A tyrosine on a loop of bS6, a protein of the bacterial small ribosomal subunit, marks the site studied here. That loop, rich in lysine and leucine, lies beside a sheet bearing both oily and charged side chains. The designs are helical minibinders of 94 residues. Every structure and outcome below is computed, with no experiment behind it.

Target sequence: MNYYENLLVLDSSLDEKALNDAVDRVKNVILKKGGEILKAENWGLNKLAYVLKKHKKGVYMLLVFKAPPATIADLEKFFKVLDPLIKFLIIKLTRKQIEAVENSIVEAENKKVEAEAESNKTETAPAVEEG

Starting binder: SDEVKLKLEMLLEKAIRVLSRDIAAAARIVEQIEDIMEENGNDDVDAVKEFRKELKEFAEENGGDDDDDDDDEEAFVRKGKIFLMNLEANIESQ

Structure prediction before any mutation:
């Protein structure tokens, strides 16, 4: 299992449902190989601060995932037939980048647990404010 | 040429990998990209010069004293990856 970052540029004319459908198809290629999606972020419409002569506007999606290395060839083959995909990049993550991703996932889970605990505390907490 | 194209693609991928870890190192790689593009008359070299300048400015700020800029750094790194990815795609299409 290797960790990868996959940055996708998708047609900006897609509505949100079509965008999500395209991303889900990419995720399914990864999942079918026994991979796991660790992070999926919509980076939105890109306004380039640095002007390139040949630039199509797109919606930028970040996927971070772990998968067998053979998955990369499958993704690249699939990307050739994914019509709304303008551009893609797949990068193998370093150990430091893997640690950062794992920490961000743990932080998100801790926030979720804290929110659930705070909700439960409000429902079941002693009536200190009442006393 | 194909050799120049391949070297630019290699450097661009390296810059993207390094950008979220070490902005100063990314600046040095982007400077190499800039030099190659300038030698070969690439029309997008001015954009690369501007990005390199911002990389160096950001590295000086974040290497120093500003502790509250994690969100600003994250946003800058995203913008940088988007730019480098577009530049790589332009290089590949040539």
């Amino acid at each position: 299992m290797n960790y990868y970052e996959n940055l996708l540029v998708l047609d900006s004319s897609l509505d949100e449902k079509a965008l999500n459908d395209a991303v889900d198809r990419v995720k399914n290629v990864i999942l079918k190989k026994g991979g796991e999606i660790l992070k999926a972020e919509n980076w939105g419409l890109n306004k380039l601060a640095y002007v390139l002569k040949k630039h199509k506007k797109g919606v930028y999606m970040l996927l971070v995932f772990k998968a067998p290395p053979a998955t990369i060839a499958d993704l690249e083959k699939f990307f050739k037939v994914l019509d709304p995909l303008i551009k893609f990049l797949i990068i193998k993550l370093t150990r430091k980048q893997i640690e950062a991703v794992e920490n961000s996932i743990v932080e998100a889970e801790n926030k979720k647990v804290e929110a659930e605990a705070e909700s439960n505390k409000t429902e079941t907490a002693p009536a200190v404010e009442e006393g | 040429s194909d050799e120049v194209k391949l070297k630019l693609e290699m450097l661009l991928e390296k810059a993207i990998r390094v950008l979220s870890r070490d902005i100063a190192a990314a600046a040095r790689i982007v400077e190499q990209i800039e030099d190659i593009m300038e030698e070969n008359g690439n029309d997008d070299v001015d954009a690369v010069k501007e990005f390199r300048k911002e990389l160096k400015e950001f590295a000086e700020e974040n290497g120093g004293d500003d502790d509250d800029d994690d969100d600003d750094e994250e946003a800058f790194v995203r913008k940088g990856k988007i730019f480098l990815m577009n530049l790589e795609a332009n290089i590949e299409s040539q």

At the start, the binder's helix 3 rests against target Tyr50, helix 5 runs across the sheet and loop, and helix 1 meets target Leu89, Ile91 and Gln97. Each trial mutates the binder and is compared with the parent sequence, the best design up to that point.

Is Glu88 to Leu good or bad for binding? Prediction: good. In helix 5, the glutamate only grazes target Leu89, whereas leucine settles against target Lys87. The long hydrocarbon stem of a lysine can serve as a nonpolar surface, which may explain the gain even though binder Arg78 loses its salt bridge to target Glu41. The parent sequence now carries Leu88.

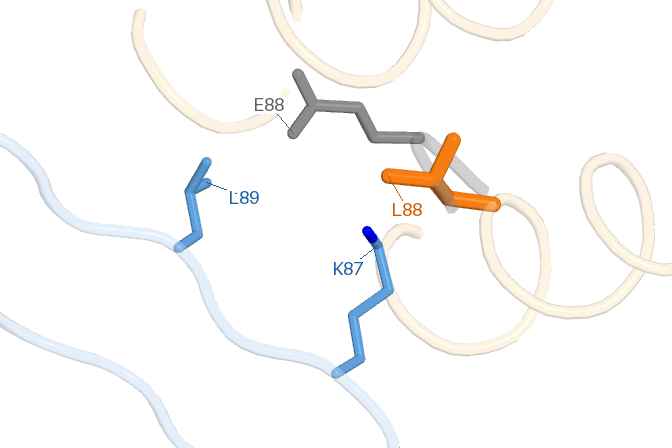
Glu88 to Leu near target Lys87 and Leu89, with the old side chain gray, the new one orange and target residues blue. These views use one predicted model apiece and draw its polar contacts as dashes; the discussion ignores those that don't recur across predictions.

Is a variant with Ala47 to Met and Met85 to Tyr better, worse or tied? Prediction: far worse. In the parent sequence, Ala47 in helix 3 touches target Tyr50, and Met85 in helix 5 lies against target Leu7, Lys87 and Leu89. The variant cannot be placed reliably on the target. Both replacements are larger, so crowding is plausible, but neither can be blamed individually.

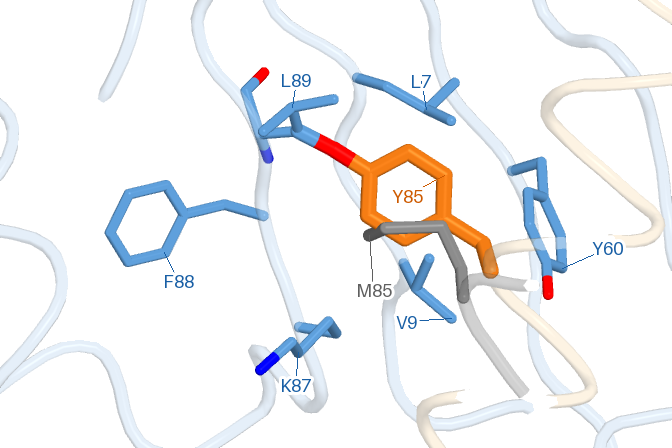
Met85 to Tyr among target Leu7, Val9, Tyr60, Lys87 and Leu89.

How does Asn86 to Met alter the interaction? Prediction: it leaves it about the same. This helix 5 asparagine touches target Leu48 and Leu52 and hydrogen bonds to target Tyr60. Methionine gives up the bond but spreads across all of these plus target His55 and Lys56. Elsewhere, binder Glu13 gains a salt bridge to target Lys87 and binder Met85 reaches target Val9. The extra contacts bring no net benefit, and Asn86 stays.

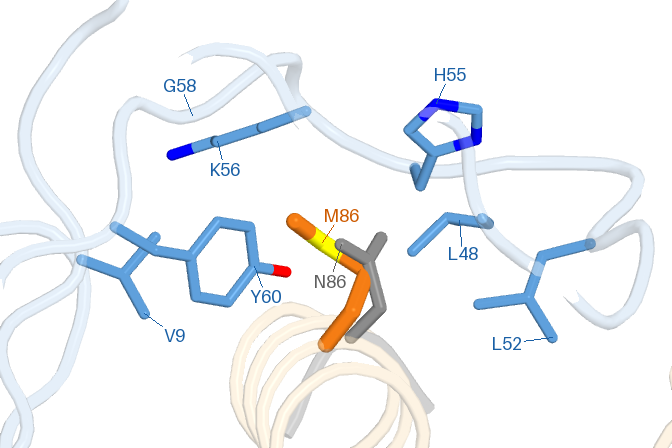
Asn86 to Met beside target Leu48, Leu52, His55, Lys56 and Tyr60.

Does Asp43 to Asn help or hurt binding? Prediction: neither. This loop residue stays against target Lys53 but loses their salt bridge. Exposed charge pairs compete with water and often contribute little, which may be the case here. The parent sequence keeps Asp43.

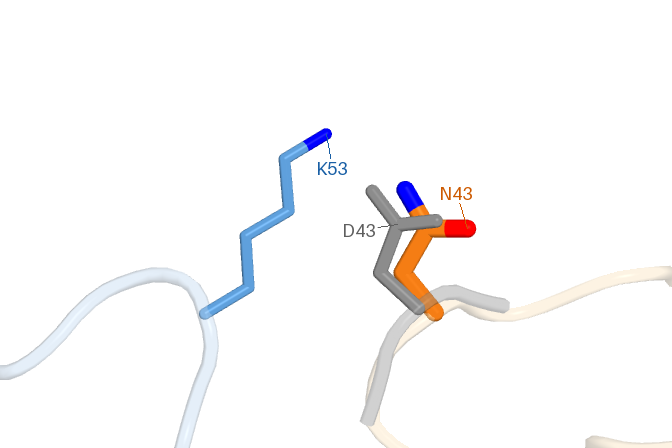
Asp43 to Asn next to target Lys53.

Which tag fits Arg17 to Thr: better, worse or tie? Prediction: better. Both side chains meet target Ile91 from helix 1, so the visible differences lie elsewhere. Binder Arg21 gains hydrogen bonds to target Gln97 and the backbone of target Lys92, while binder Asn86 bonds to the backbone of target Lys56. A shorter, uncharged neighbor may give Arg21 room to approach. Thr17 is carried forward.

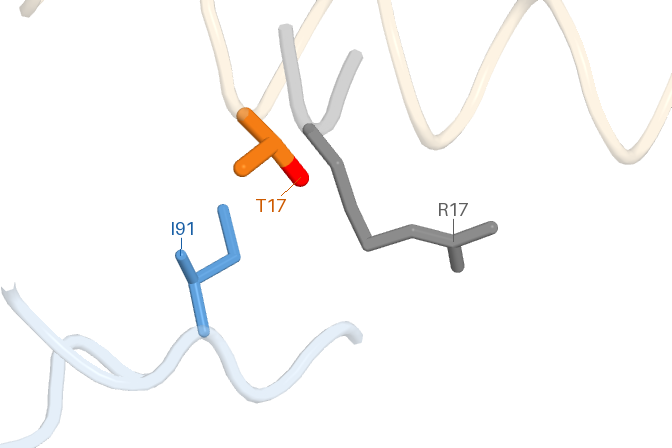
Arg17 to Thr next to target Ile91.

What does Leu88 to Arg do to the interaction? Prediction: it is greatly diminished. Leucine's contact with target Lys87 gives way to a complex with no dependable arrangement. Glutamate is workable at this position and leucine does better, so the likely trouble is a positive charge beside the lysine. Leu88 remains.

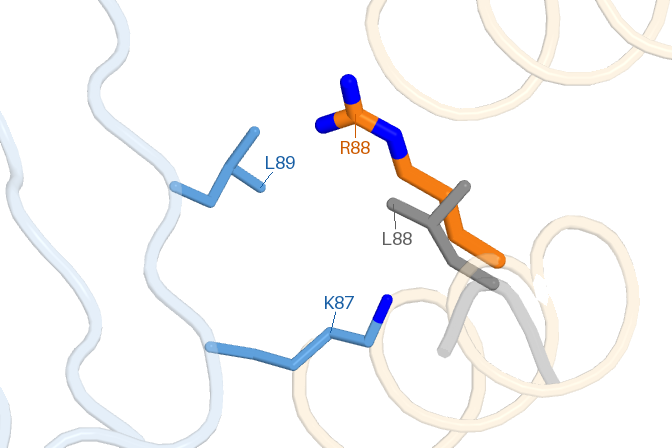
Leu88 to Arg near target Lys87 and Leu89.

Are Phe51 to Ile and Lys81 to His, taken together, good or bad for binding? Prediction: very bad. Phe51 in helix 3 ordinarily lies against target Tyr50, and Lys81 in helix 5 forms a salt bridge with target Glu5. With an aromatic ring removed and the lysine replaced by a shorter, mostly neutral residue, no convincing binding mode emerges. Either mutation, or both, could be responsible, and neither is kept.

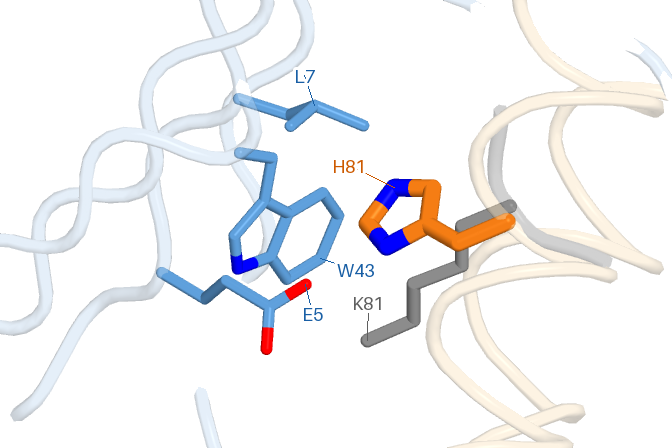
Lys81 to His near target Glu5, Leu7 and Trp43, with the variant laid onto the earlier design's pose.

Is a variant with Phe51 to Tyr and Ala89 to Ile better, worse or tied? Prediction: far better. Tyr51 preserves the aromatic contact with target Tyr50. In helix 5, Ala89 has no lasting partner, but isoleucine reaches target Val9, Ile86 and Lys87. The backbone of binder Ile82 also gains a hydrogen bond to target Tyr60. Covering a nonpolar patch is an appealing explanation, though the mutations are never tested separately. Both enter the parent sequence.

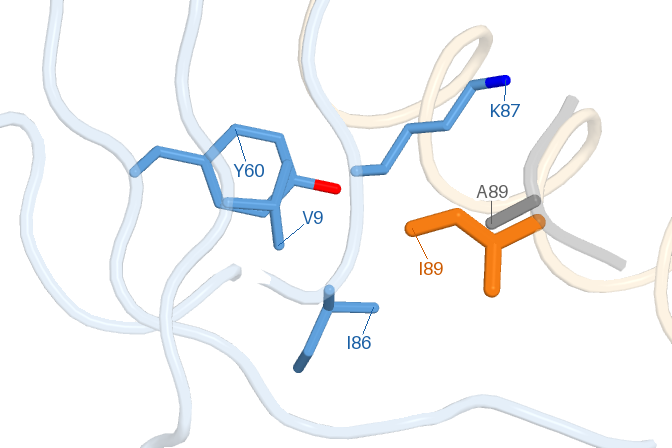
Ala89 to Ile among target Val9, Tyr60, Ile86 and Lys87.

How does Ile16 to Val alter the interaction? Prediction: hardly at all. Valine is one carbon smaller and still touches target Leu89 from helix 1, suggesting that either branched side chain suffices. Ile16 stays.

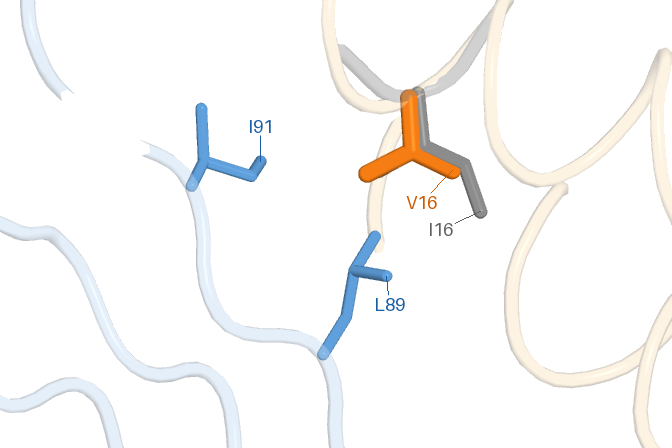
Ile16 to Val near target Leu89 and Ile91.

Is Arg78 to Lys good or bad for binding? Prediction: neither. Each offers a long, positively charged side chain that lies against target Trp43 from helix 5. The indole ring seems to accept either, and Arg78 is retained.

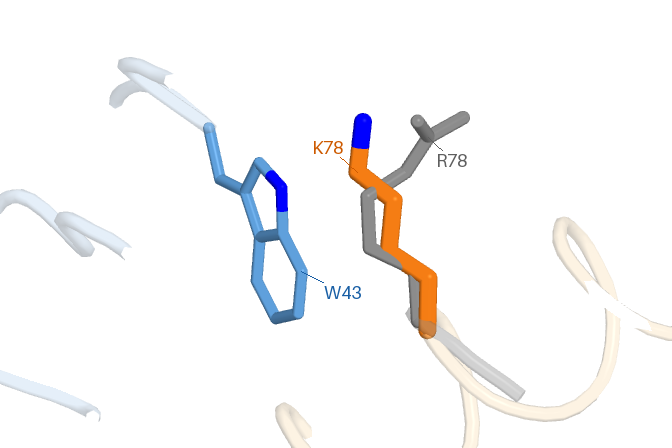
Arg78 to Lys beside target Trp43.

Which tag fits Lys81 to Met: better, worse or tie? Prediction: worse. Methionine keeps lysine's contact with target Trp43 but cannot form its salt bridge to target Glu5. The variant falls behind even though binder Glu74 no longer sits close to the like charge of target Glu41. This suggests that the Glu5 pairing matters, as would also fit the earlier trial containing His81. Lys81 stays.

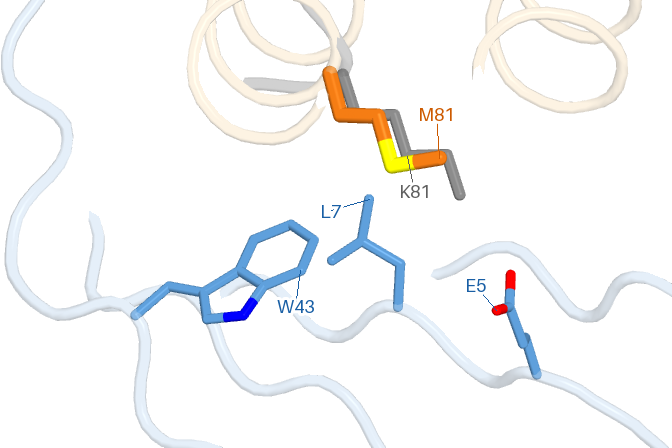
Lys81 to Met near target Glu5, Leu7 and Trp43.

What does Asp69 to Phe do to the interaction? Prediction: it is essentially unaltered. The loop aspartate has no steady partner, and phenylalanine merely brushes target Ala100. A large nonpolar group probably earns little without a surface to bury it against, and it is not adopted.

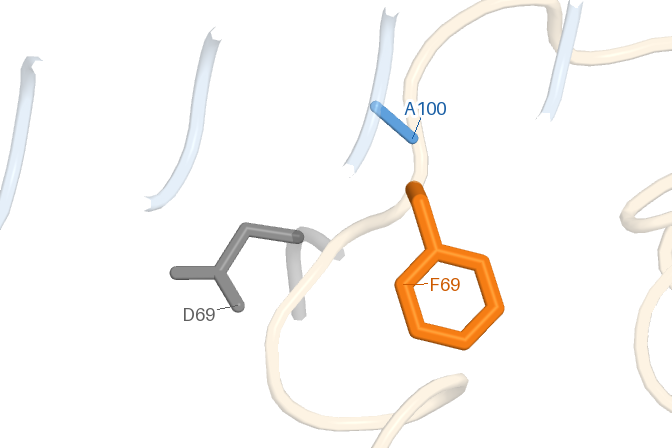
Asp69 to Phe near target Ala100, with the old binder laid onto the new pose.

Do Ser20 to Gly and Asp69 to Phe together help or hurt binding? Prediction: neither. Ser20 in helix 1 hydrogen bonds to target Gln97, and glycine keeps a bond to the same residue through its backbone. Phe69 makes no persistent contact here. The parent sequence is unchanged.

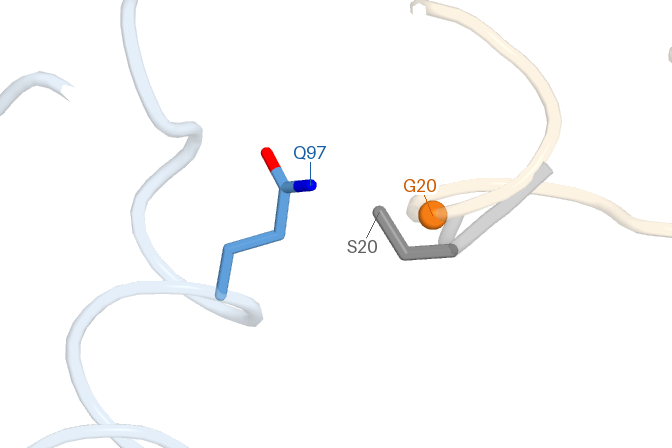
Ser20 to Gly beside target Gln97.

Is a variant with Ser20 to Gly and Arg78 to Lys better, worse or tied? Prediction: a tie. Again the glycine backbone bonds to target Gln97, and lysine takes over arginine's place against target Trp43. The serine hydroxyl appears dispensable, but the pair offers no advantage and is set aside.

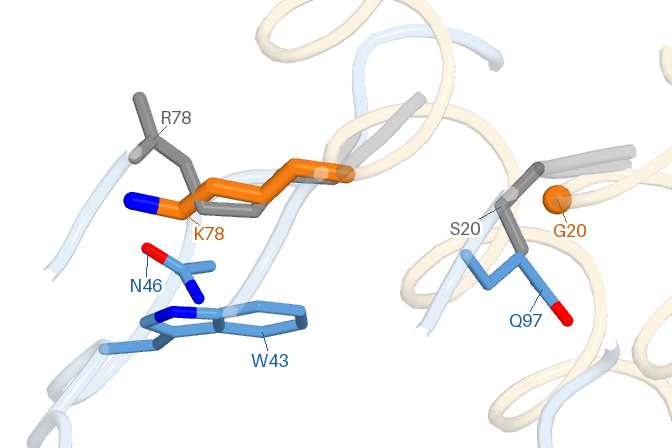
Arg78 to Lys and Ser20 to Gly with target Trp43, Asn46 and Gln97.

How does Asp68 to Pro alter the interaction? Prediction: it stays about the same. Neither residue engages the target steadily from this position in helix 4. Proline can disrupt a helix, but any local effect seems not to reach the interface. Asp68 remains.

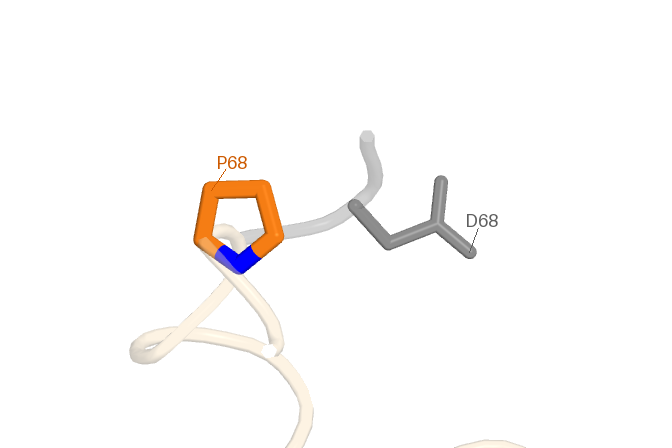
Asp68 to Pro, with the old binder laid onto the new pose and no target residue close enough to draw.

Is Asn86 to Gly good or bad for binding? Prediction: neither. Asparagine's contacts with target Leu48 and Leu52 disappear, as does its hydrogen bond to the backbone of target Lys56, while the glycine backbone bonds to target Tyr60. The binder shifts, and its Asp43 and Asp44 lose contacts with target Leu52 and Lys53. The contacts do not explain why these losses cost so little. Asn86 is kept.

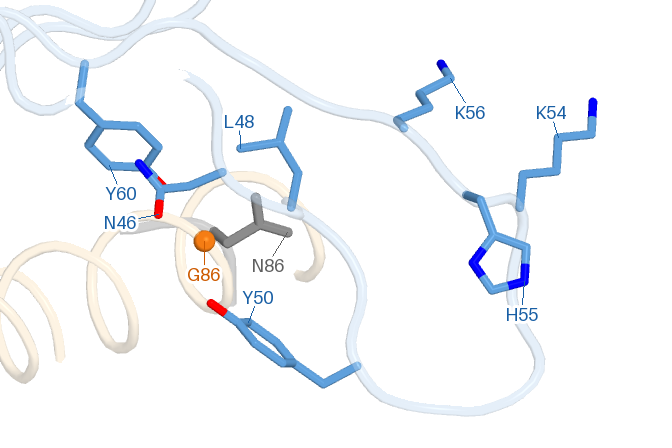
Asn86 to Gly near target Leu48, Tyr50, Lys56 and Tyr60.

Which tag fits Met85 to Glu: better, worse or tie? Prediction: far worse. Methionine nestles against target Leu7, Tyr60 and Lys87, whereas the glutamate variant finds no trustworthy position. Burying a carboxylate on this largely nonpolar surface is probably costly, despite the nearby lysine. Together with the trial containing Tyr85, this hints that both polarity and shape matter here. Met85 stays.

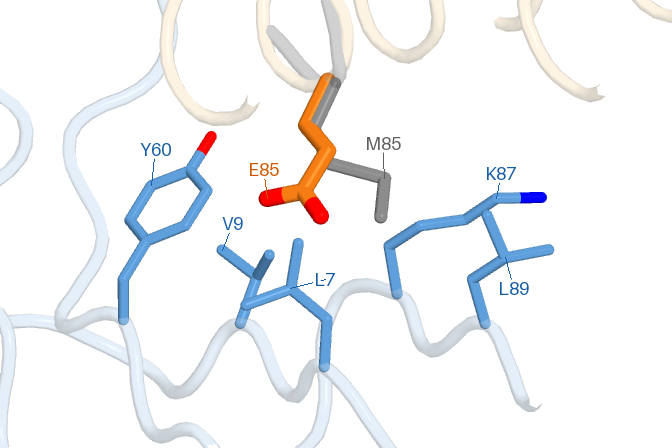
Met85 to Glu among target Leu7, Val9, Tyr60, Lys87 and Leu89, with the variant laid onto the earlier design's pose.

What do Ile82 to Val and Ser93 to Asn, both in helix 5, do to the interaction? Prediction: they leave it roughly unaltered. Valine preserves isoleucine's contacts with target Trp43, Asn46 and Tyr60, including the backbone hydrogen bond to Tyr60. Ser93 only skims target Lys54, and asparagine has no regular partner. Little changes at the interface, and neither mutation is adopted.

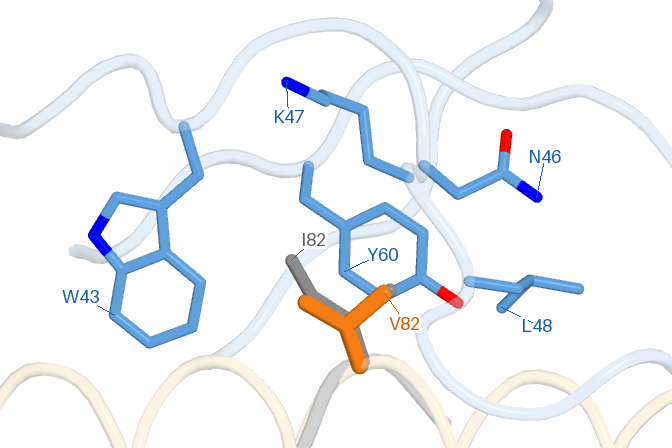
Ile82 to Val among target Trp43, Asn46, Leu48 and Tyr60.

The best design overall combines Arg17 to Thr, Phe51 to Tyr, Glu88 to Leu and Ala89 to Ile. It is predicted to be far better than the starting binder, with a confidently modelled interface.

Final binder: SDEVKLKLEMLLEKAITVLSRDIAAAARIVEQIEDIMEENGNDDVDAVKEYRKELKEFAEENGGDDDDDDDDEEAFVRKGKIFLMNLLINIESQ

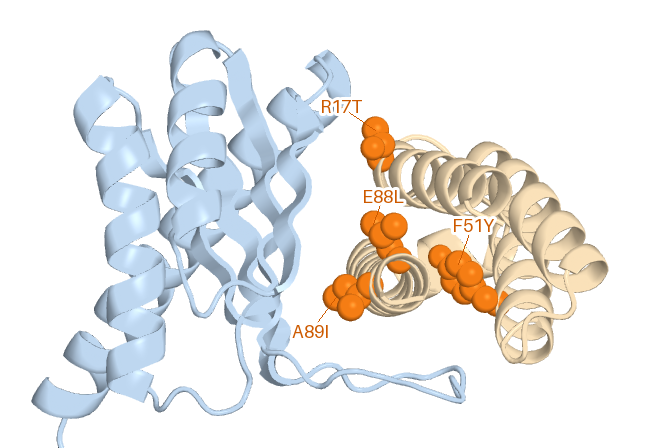
The whole final complex, with the target pale blue, the binder pale orange and side chains that differ from the start as orange spheres.

Against this target, the predictions favor a helix that lays nonpolar side chains across the sheet. That means methionine at binder position 85 against target Leu7 and Tyr60, leucine at 88 along target Lys87, and isoleucine or valine at 82 between target Trp43 and Tyr60. Binder Lys81 supplies a positive partner for target Glu5. Isoleucine at 89, covering target Val9 and Ile86, is favored in combination with Tyr51, whose ring meets target Tyr50. On helix 1, threonine at 17 is preferred to arginine, perhaps because it lets binder Arg21 reach target Gln97 and the Lys92 backbone.

Binder positions 16, 20, 43, 68, 69, 78, 86 and 93 accept the replacements tried with little predicted change. The predictions argue against glutamate at 85, arginine at 88 and removing the charge at 81. They also disfavor Met47 with Tyr85 and Ile51 with His81, although those mutations are judged only as pairs.